Q: Which part of the target does this binder cover? The target is a glutathione transferase from Protostomia, and the sequence shown may be only one domain of it. The binder is a nanobody, and both chains are numbered sequentially from their first residue.

Target sequence: MEYKFYYFPGRGLGEIARQIFALAGVHYEDIRVTQDKWPEIKPLMPFEQMPVLEVDGQQIPQSLAIARYLARKYGILI

Starting nanobody: DVQLVESGGGLVQPGGSLRLSCAASESIFRDNNMAWYRQGPGEQRELVAVITIIDDEAYADSVKGRFTISRDNAKNMVYLLMSNLRPEDTAVYYCNRLRGGPWGQGTQVTVSS

This is the structural model for those sequences.
Amino acid sequence: MEYKFYYFPGRGLGEIARQIFALAGVHYEDIRVTQDKWPEIKPLMPFEQMPVLEVDGQQIPQSLAIARYLARKYGILI
Amino acid sequence: DVQLVESGGGLVQPGGSLRLSCAASESIFRDNNMAWYRQGPGEQRELVAVITIIDDEAYADSVKGRFTISRDNAKNMVYLLMSNLRPEDTAVYYCNRLRGGPWGQGTQVTVSS
């Protein structure tokens, strides 16, 4: 599994996904999109929003869906 | 040949409902997140709804609470149940994998009194 996680550098809606990756010991590419880069990235994101998790090239939008996906896959209660 | 066939569109009054269907080839459907898009007259195609391979759903804010996406993995089918339709929902509706192509012909939805 190749994971790319897109979100802003700070905590917030992305923190649960980052915590699940850390608890599971799973490698992922943490792509922190700065405010000056966001206009370039925004049209590439589903619904023009972050967070987005890319799993082997397949995008999963919205923080709750991402958290449910990872929690189910790695057996973590959330 | 034909990999995506959208159907179920039509003319409805505001407040009405429609159920769109999409038959997808296995190569497009299998192991992919599936989505509905729409394109109004003179507009760019926009993402409306997503359903993941584990049946998690996500929606554009403009349709949240009114539209429901679903999939039938045994039949390679994707559906869009549209309720409380508004004139702004008038568009050609397309299904595909998320960030996909090629495109089918789409199905026209027209909401008018």

A: It covers a patch built from three kinds of structure. Target loops supply Pro46, Phe47, Gln49 and Gln62, a strand supplies Gln58, Gln59, Ile60 and Pro61, and a helix supplies Ala65, Arg68, Tyr69 and Arg72. So the patch is greasy at one end, rich in amides in the middle, and positively charged along the helix. In the starting model, the binder's CDR1 lies over the glutamines, CDR2 spans from Phe47 to the helix, and CDR3 reaches Gln59. All of this is modelled: the structures are predictions, and each verdict on binding is a computed estimate from predicted interface scores, not a measurement.

Q: The first step is Asn33Glu/Asp56Trp, one mutation in CDR1 and one in CDR2. How does it fare?

A: The modelled interaction gets weaker, so the starting design remains the parent. There, the Asn33 side chain hydrogen-bonds to the backbone of target Gln59, and Asp56 forms a salt bridge with target Arg68. The variant has no reliable predicted placement, so its new contacts can't be read. Trp56 has no charge to offer an arginine, which may matter, but the pair can't be separated.

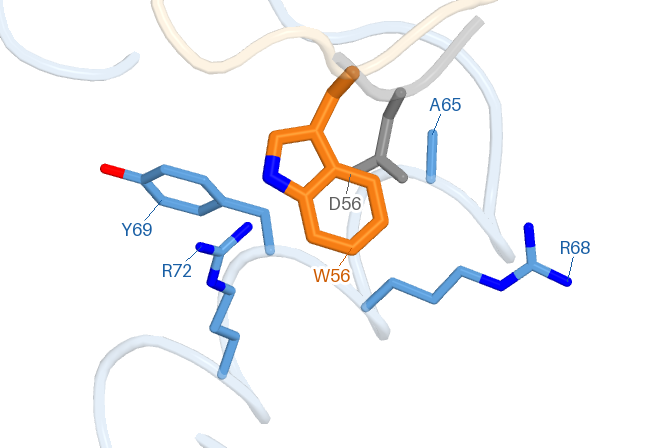
Close-up of Asp56Trp, with the old side chain gray, the new one orange, and target residues Ala65, Arg68, Tyr69 and Arg72 blue. Each close-up shows one of several predicted models, with close polar atoms joined by dashes; some don't hold up in repeat predictions, and the text doesn't count them.

Q: What about Asn33Asp by itself?

A: This one is disfavored by the calculation too, and the parent is unchanged. With a single mutation, the result belongs to position 33. Asp is close to Asn in size but swaps a neutral amide for a negative charge. The likely inference is that the amide suits the Gln59 backbone better than an acid does, although the model gives no dependable view of Asp33.

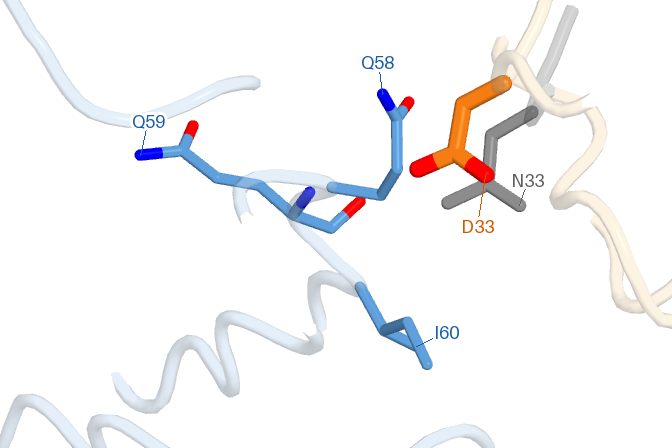
Close-up of Asn33Asp beside target residues Gln58, Gln59 and Ile60.

Q: Now Asn32Tyr/Val50Phe, with an aromatic ring going into both CDR1 and CDR2?

A: The calculation gives a weaker interaction, and the parent stays. In the parent, Asn32 hydrogen-bonds to target Gln58, while Val50 nestles against target Phe47 and Pro61. Neither ring can be placed with confidence. Both are much bulkier than what they replace, so crowding is a reasonable guess, but nothing shows which one costs more.

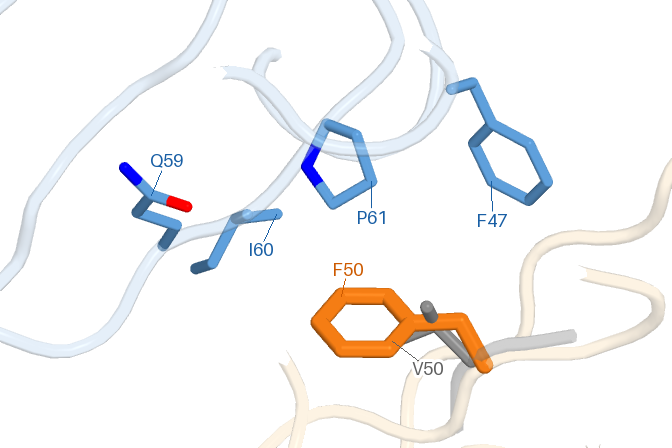
Close-up of Val50Phe beside target residues Phe47, Gln59, Ile60 and Pro61.

Q: And Asp31Glu/Arg99Trp, in CDR1 and CDR3?

A: Again the modelled interaction weakens, and the parent holds. Asp31 only grazes target Gln58 to begin with, and Arg99 rests against target Gln59. Glu31 keeps the charge and adds length, whereas Trp99 trades a charged chain for a large ring. Without a trustworthy pose for the variant, the contacts don't explain the loss.

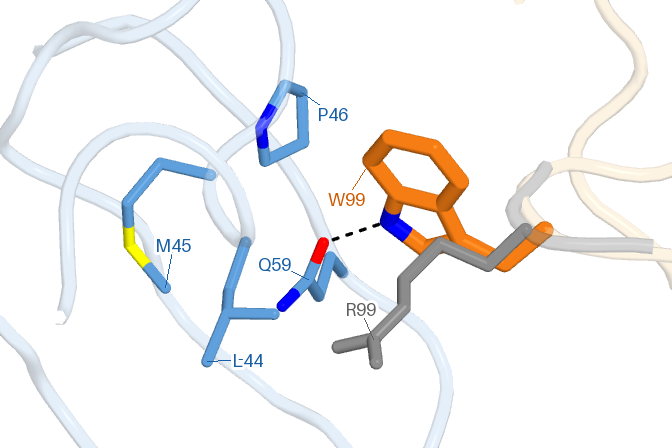
Close-up of Arg99Trp beside target residues Leu44, Met45, Pro46 and Gln59.

Q: Next comes Ala58Gln/Leu98Ile, in CDR2 and CDR3?

A: The pair is disfavored, and the parent doesn't change. Ala58 sits against target Phe47 and Gln62, and Leu98 against target Gln59. Gln58 is longer and polar, which may fit poorly beside Phe47. Ile98 is as greasy as Leu but differently shaped. The variant's interface isn't confidently modelled, so the blame can't be divided.

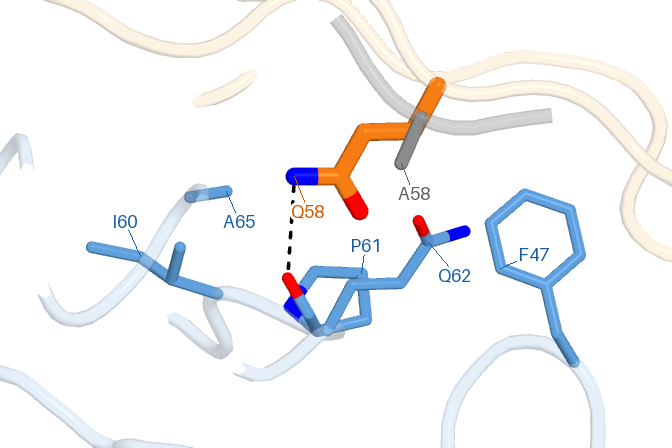
Close-up of Ala58Gln beside target residues Phe47, Ile60, Pro61, Gln62 and Ala65.

Q: Then Ile54Thr alone, in the part of CDR2 facing the target's helix?

A: Here the modelled interaction gets much stronger, and this design becomes the parent. Ile54 touches target Tyr69 and Arg72; Thr54 keeps only the Tyr69 contact. Elsewhere, the Asn33 backbone gains a hydrogen bond to target Gln58 and Leu98 reaches target Pro46, while the salt bridge from Asp56 to Arg68 disappears. A smaller, more polar side chain may suit this charged stretch better, and the single mutation makes the credit clear.

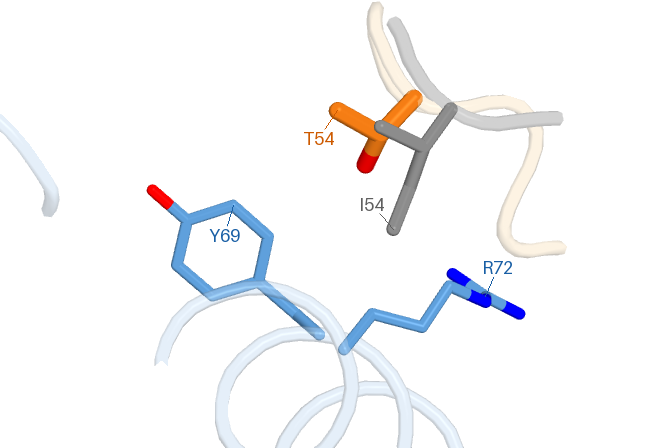
Close-up of Ile54Thr beside target residues Tyr69 and Arg72.

Q: On that parent, what does Thr52Ile/Ala58Ser do, both in CDR2?

A: It weakens the modelled interaction, so the Thr54 design remains the parent. Ile52 keeps Thr52's contact with target Ile60 and adds Tyr69. Ala58 now touches target Phe47, Pro61 and Gln62; Ser58 keeps Phe47 and Gln62, and its side chain hydrogen-bonds to the Pro61 backbone. On paper the contacts look no poorer, so they don't account for the drop.

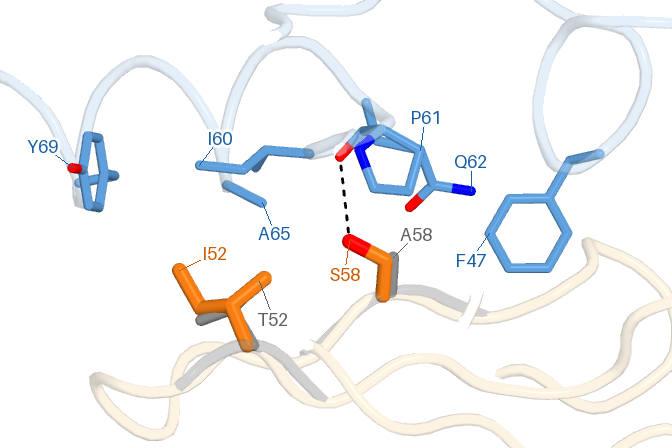
Close-up of Ala58Ser and Thr52Ile beside target residues Phe47, Ile60, Pro61, Gln62, Ala65 and Tyr69.

Q: How about Asp31Met/Tyr59Met, in CDR1 and CDR2?

A: The prediction is essentially level with the parent, which is kept. Met31 grazes target Gln58 just as Asp31 does. Position 59 holds target Gln62 through a backbone hydrogen bond, and Met59 preserves it. That may be why losing the tyrosine ring costs so little here, even though Thr54 loses its contact with Tyr69 in this model.

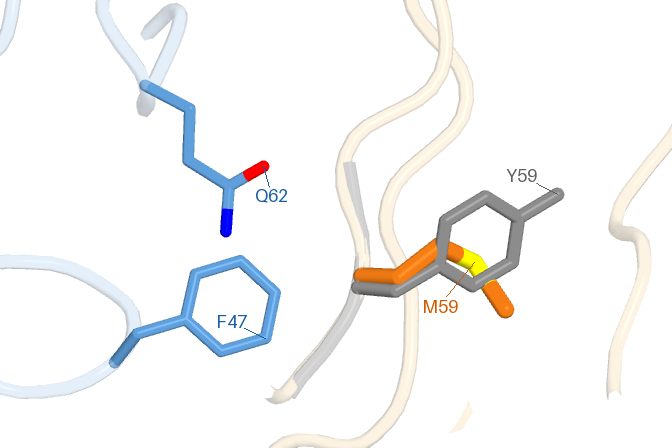
Close-up of Tyr59Met beside target residues Phe47 and Gln62.

Q: And Ala58Leu/Tyr59Phe, two neighbors in CDR2?

A: This is strongly disfavored, and the parent stands. Leu58 still touches Phe47, Pro61 and Gln62, but Phe59 loses the backbone hydrogen bond to Gln62 and merely brushes Phe47. Asp56 regains its salt bridge with Arg68 and Ile53 meets Tyr69, yet Asn33's backbone bond to Gln58, Val50's contact with Pro61 and Thr52's with Ile60 all go. Bulky Leu58 may be shifting the loop, but the two mutations can't be told apart.

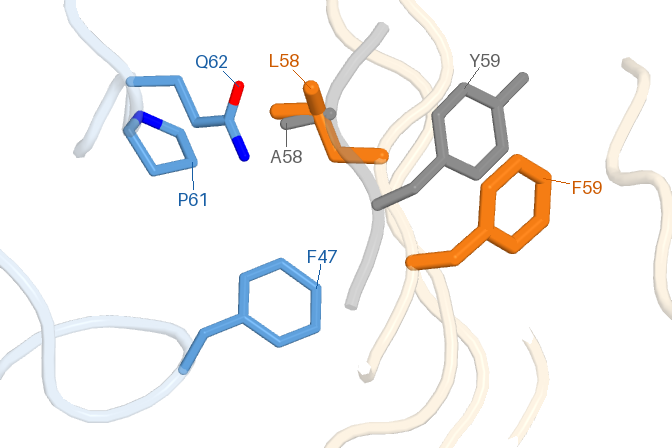
Close-up of Ala58Leu and Tyr59Phe beside target residues Phe47, Pro61 and Gln62.

Q: What if Ala58Ser is made alone?

A: The modelled interaction still gets weaker, and the parent stays put. So serine is unwelcome in its own right, whatever Thr52Ile added in the earlier pair. The change is small: Ser58 loses its side-chain contact with Pro61 but hydrogen-bonds to that residue's backbone. One inference is that a polar hydroxyl pays a price beside Phe47 that the new bond doesn't repay.

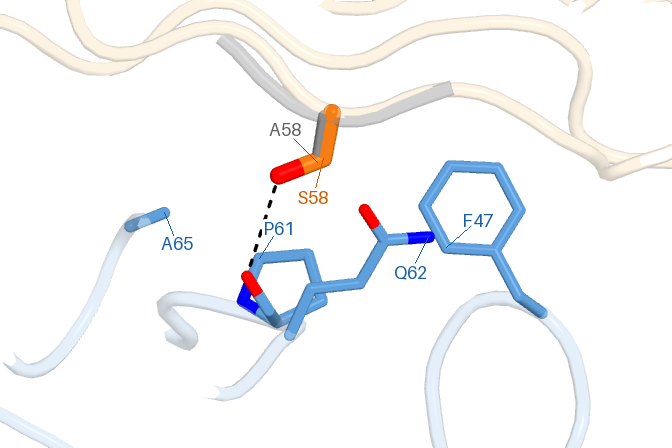
Close-up of Ala58Ser beside target residues Phe47, Pro61, Gln62 and Ala65.

Q: Next, Asn32Lys/Leu98Ala, in CDR1 and CDR3?

A: The calculation puts this far below the parent, which is retained. Lys32 gives up the hydrogen bond to Gln58 and only skims it. Ala98 has no lasting contact with the target, where Leu98 covered Pro46 and Gln59. Contacts from Thr54 to Tyr69 and Ala58 to Phe47 vanish too, though Asp31's backbone gains a bond to Gln58. Ala98 is probably too short to reach, but Lys32 may share the blame.

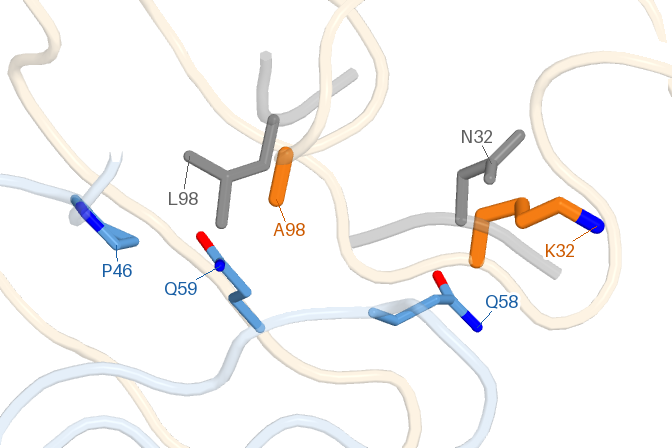
Close-up of Leu98Ala and Asn32Lys beside target residues Pro46, Gln58 and Gln59.

Q: And Asn33Leu/Asp56Asn, in CDR1 and CDR2?

A: The modelled interaction is much weaker, with no change of parent. In the parent, Asn33 bonds to Gln58 through its backbone and to the Gln59 backbone through its side chain, while Asp56 touches Ala65 and pairs with Arg72. Leu33 can't hydrogen-bond through its side chain, and Asn56 carries no charge. Either loss could hurt, but the variant's pose is too uncertain to show how.

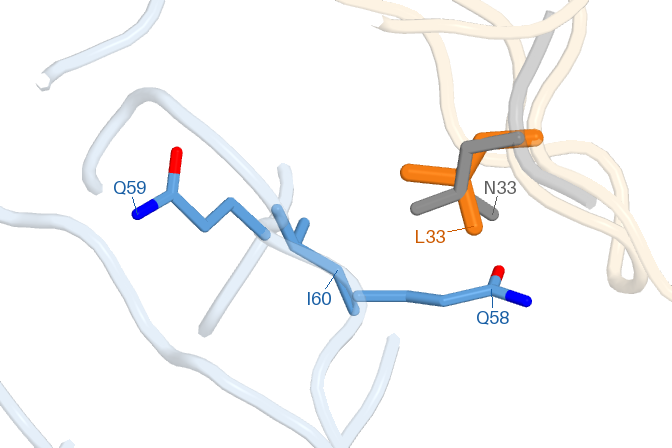
Close-up of Asn33Leu beside target residues Gln58, Gln59 and Ile60.

Q: Then Asp31Ser/Thr54Gly, in CDR1 and CDR2?

A: No real difference is predicted, and the parent is kept. Ser31 skims Gln58 as Asp31 did. Gly54 has no side chain to lay against Tyr69 and only just meets Arg72. The Thr54 contact with Tyr69 therefore seems worth little, unless Ser31 is quietly compensating.

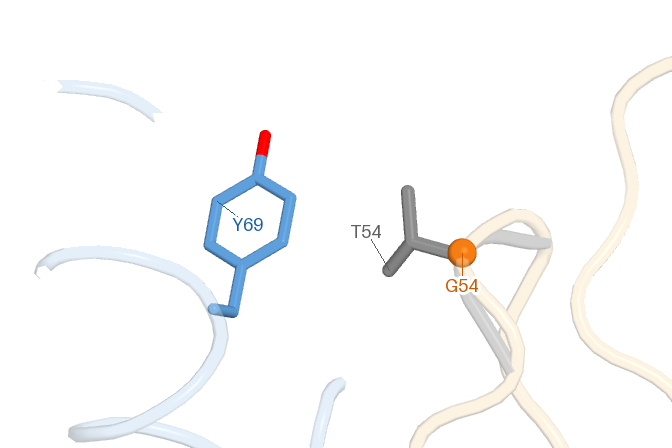
Close-up of Thr54Gly beside target residue Tyr69.

Q: What about Val50Met/Tyr59Glu, both in CDR2?

A: It is heavily disfavored, and the parent remains. Met50 still covers Phe47 and Pro61, and Glu59 even keeps the backbone bond to Gln62; the listed loss is Leu98's contact with Pro46. Putting a negative charge near Phe47 may be costly, but that is a guess, and Met50 is not cleared.

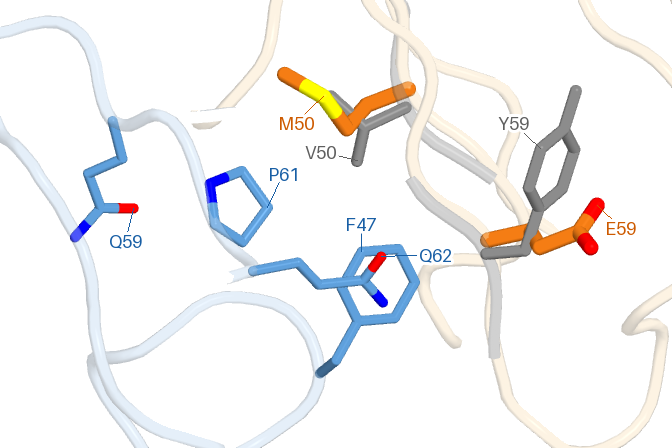
Close-up of Val50Met and Tyr59Glu beside target residues Phe47, Gln59, Pro61 and Gln62.

Q: Thr52Ile has been seen only in a pair. What does it do alone?

A: The modelled interaction weakens, and the parent is unchanged. Yet Ile52 touches both Ile60 and Tyr69, Asp31's backbone gains a bond to Gln58, and Asp56 gains contact with Arg68. More contacts, poorer prediction: the interface list doesn't explain this one.

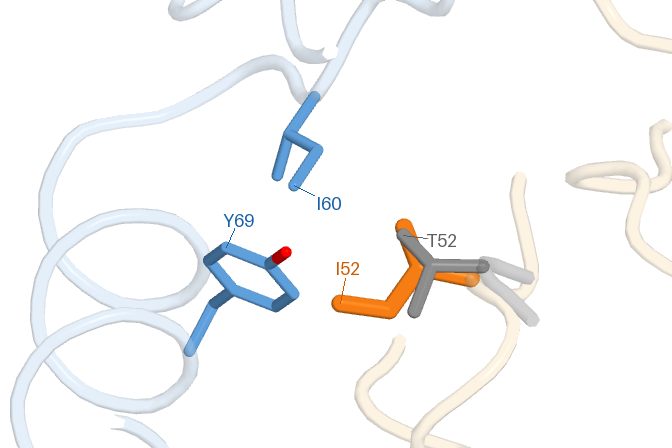
Close-up of Thr52Ile beside target residues Ile60 and Tyr69.

Q: And Thr52Ile/Asp56Glu, with both mutations in CDR2?

A: This time the pair is favored, and it becomes the parent. Ile52 stays on Ile60. Glu56 keeps the salt bridge with Arg72 and the contact with Ala65, and adds Arg68 and Tyr69, while Thr54 lets go of Tyr69. Since Thr52Ile alone is unfavorable on the same background, Asp56Glu makes the difference, at least beside Ile52. Its extra length probably helps the acid span the two arginines.

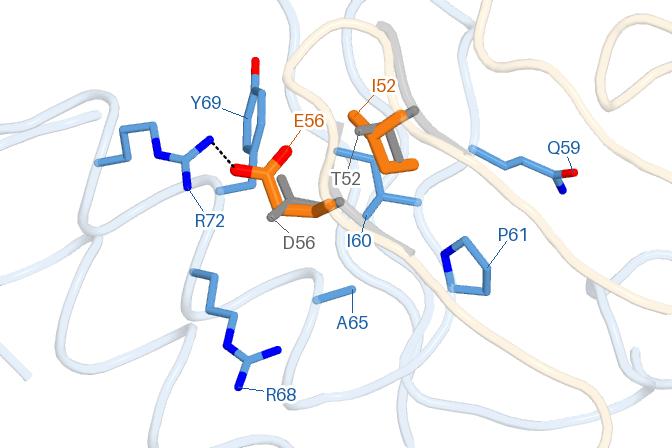
Close-up of Asp56Glu and Thr52Ile beside target residues Gln59, Ile60, Pro61, Ala65, Arg68, Tyr69 and Arg72.

Q: On this newer parent, what follows from Ile52Val/Arg99Gly, in CDR2 and CDR3?

A: The modelled interaction gets stronger again, and the variant takes over as the parent. Val52, slightly smaller, keeps the contact with Ile60. Gly99 gives up a salt bridge with target Glu54 and a contact with Gln59, while Ala58 regains Pro61. Losing a salt bridge would not normally suggest a gain, so the contacts leave this unexplained, and the two mutations share the credit.

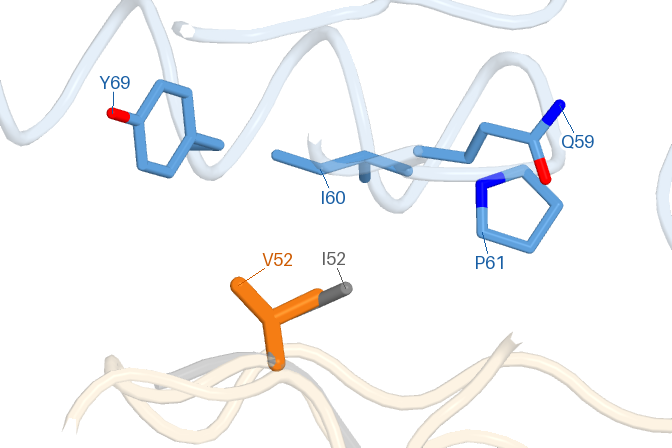
Close-up of Ile52Val beside target residues Gln59, Ile60, Pro61 and Tyr69.

Q: And Ala58Gln/Leu98Val, in CDR2 and CDR3?

A: The calculation rates it much weaker, and the parent stands. Ala58 had Phe47, Pro61 and Gln62; Leu98 had Pro46 and Gln59. Gln58 is larger and polar, and Val98 is shorter than Leu, so either could disturb a greasy contact. No dependable pose shows which does.

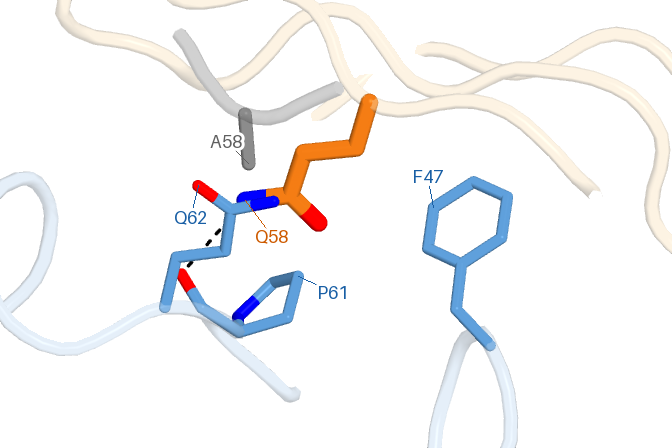
Close-up of Ala58Gln beside target residues Phe47, Pro61 and Gln62.

Q: Which design is best overall, then?

A: The one carrying Thr52Val, Ile54Thr, Asp56Glu and Arg99Gly relative to the start. Its interaction is predicted to be much stronger than the starting design's, with a confidently modelled interface.

Final nanobody: DVQLVESGGGLVQPGGSLRLSCAASESIFRDNNMAWYRQGPGEQRELVAVIVITDEEAYADSVKGRFTISRDNAKNMVYLLMSNLRPEDTAVYYCNRLGGGPWGQGTQVTVSS

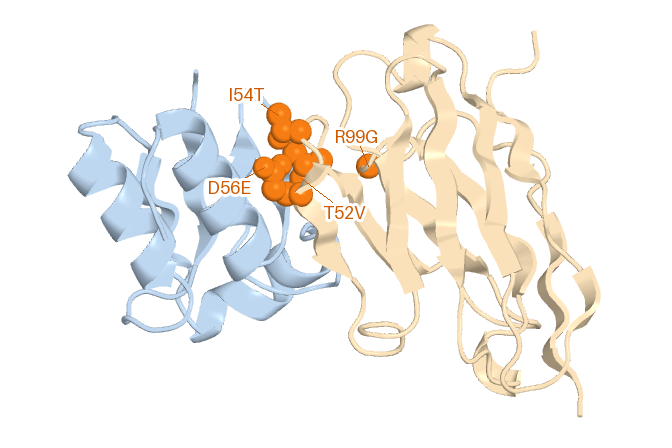
The whole final complex, with the target pale blue, the binder pale orange, and the side chains that differ from the start shown as orange spheres.

Q: What does this target want from a binder?

A: The predictions favor matching each zone's chemistry. Opposite the target's glutamines, keep Asn33: Asp alone is disfavored, and Glu and Leu appear only in losing pairs. Asn32 also bonds to Gln58, though its replacements were never tested alone.

Around Phe47 and Pro61, the calculation favors something small and nonpolar at 58. Ser alone weakens the prediction, and Gln and Leu fail in company. Val50 and Leu98 look worth keeping as greasy contacts, with less certainty, since every change there came with another. Position 59 works through its backbone: Met is tolerated, while Phe and Glu sit in strongly disfavored pairs.

Facing the helix, use an acid at 56 to meet Arg68 and Arg72, with Glu preferred over Asp beside Ile52; uncharged Trp and Asn occur only in losing pairs. At 54, Thr is much better than Ile. At 52, the partners matter: Ile is unfavorable beside Asp56 but acceptable with Glu56, and Val does well alongside Gly99. Arg99 seems dispensable in that setting. Above all, avoid judging a mutation by its number of contacts, because several variants here keep or gain them and are still predicted to bind less well.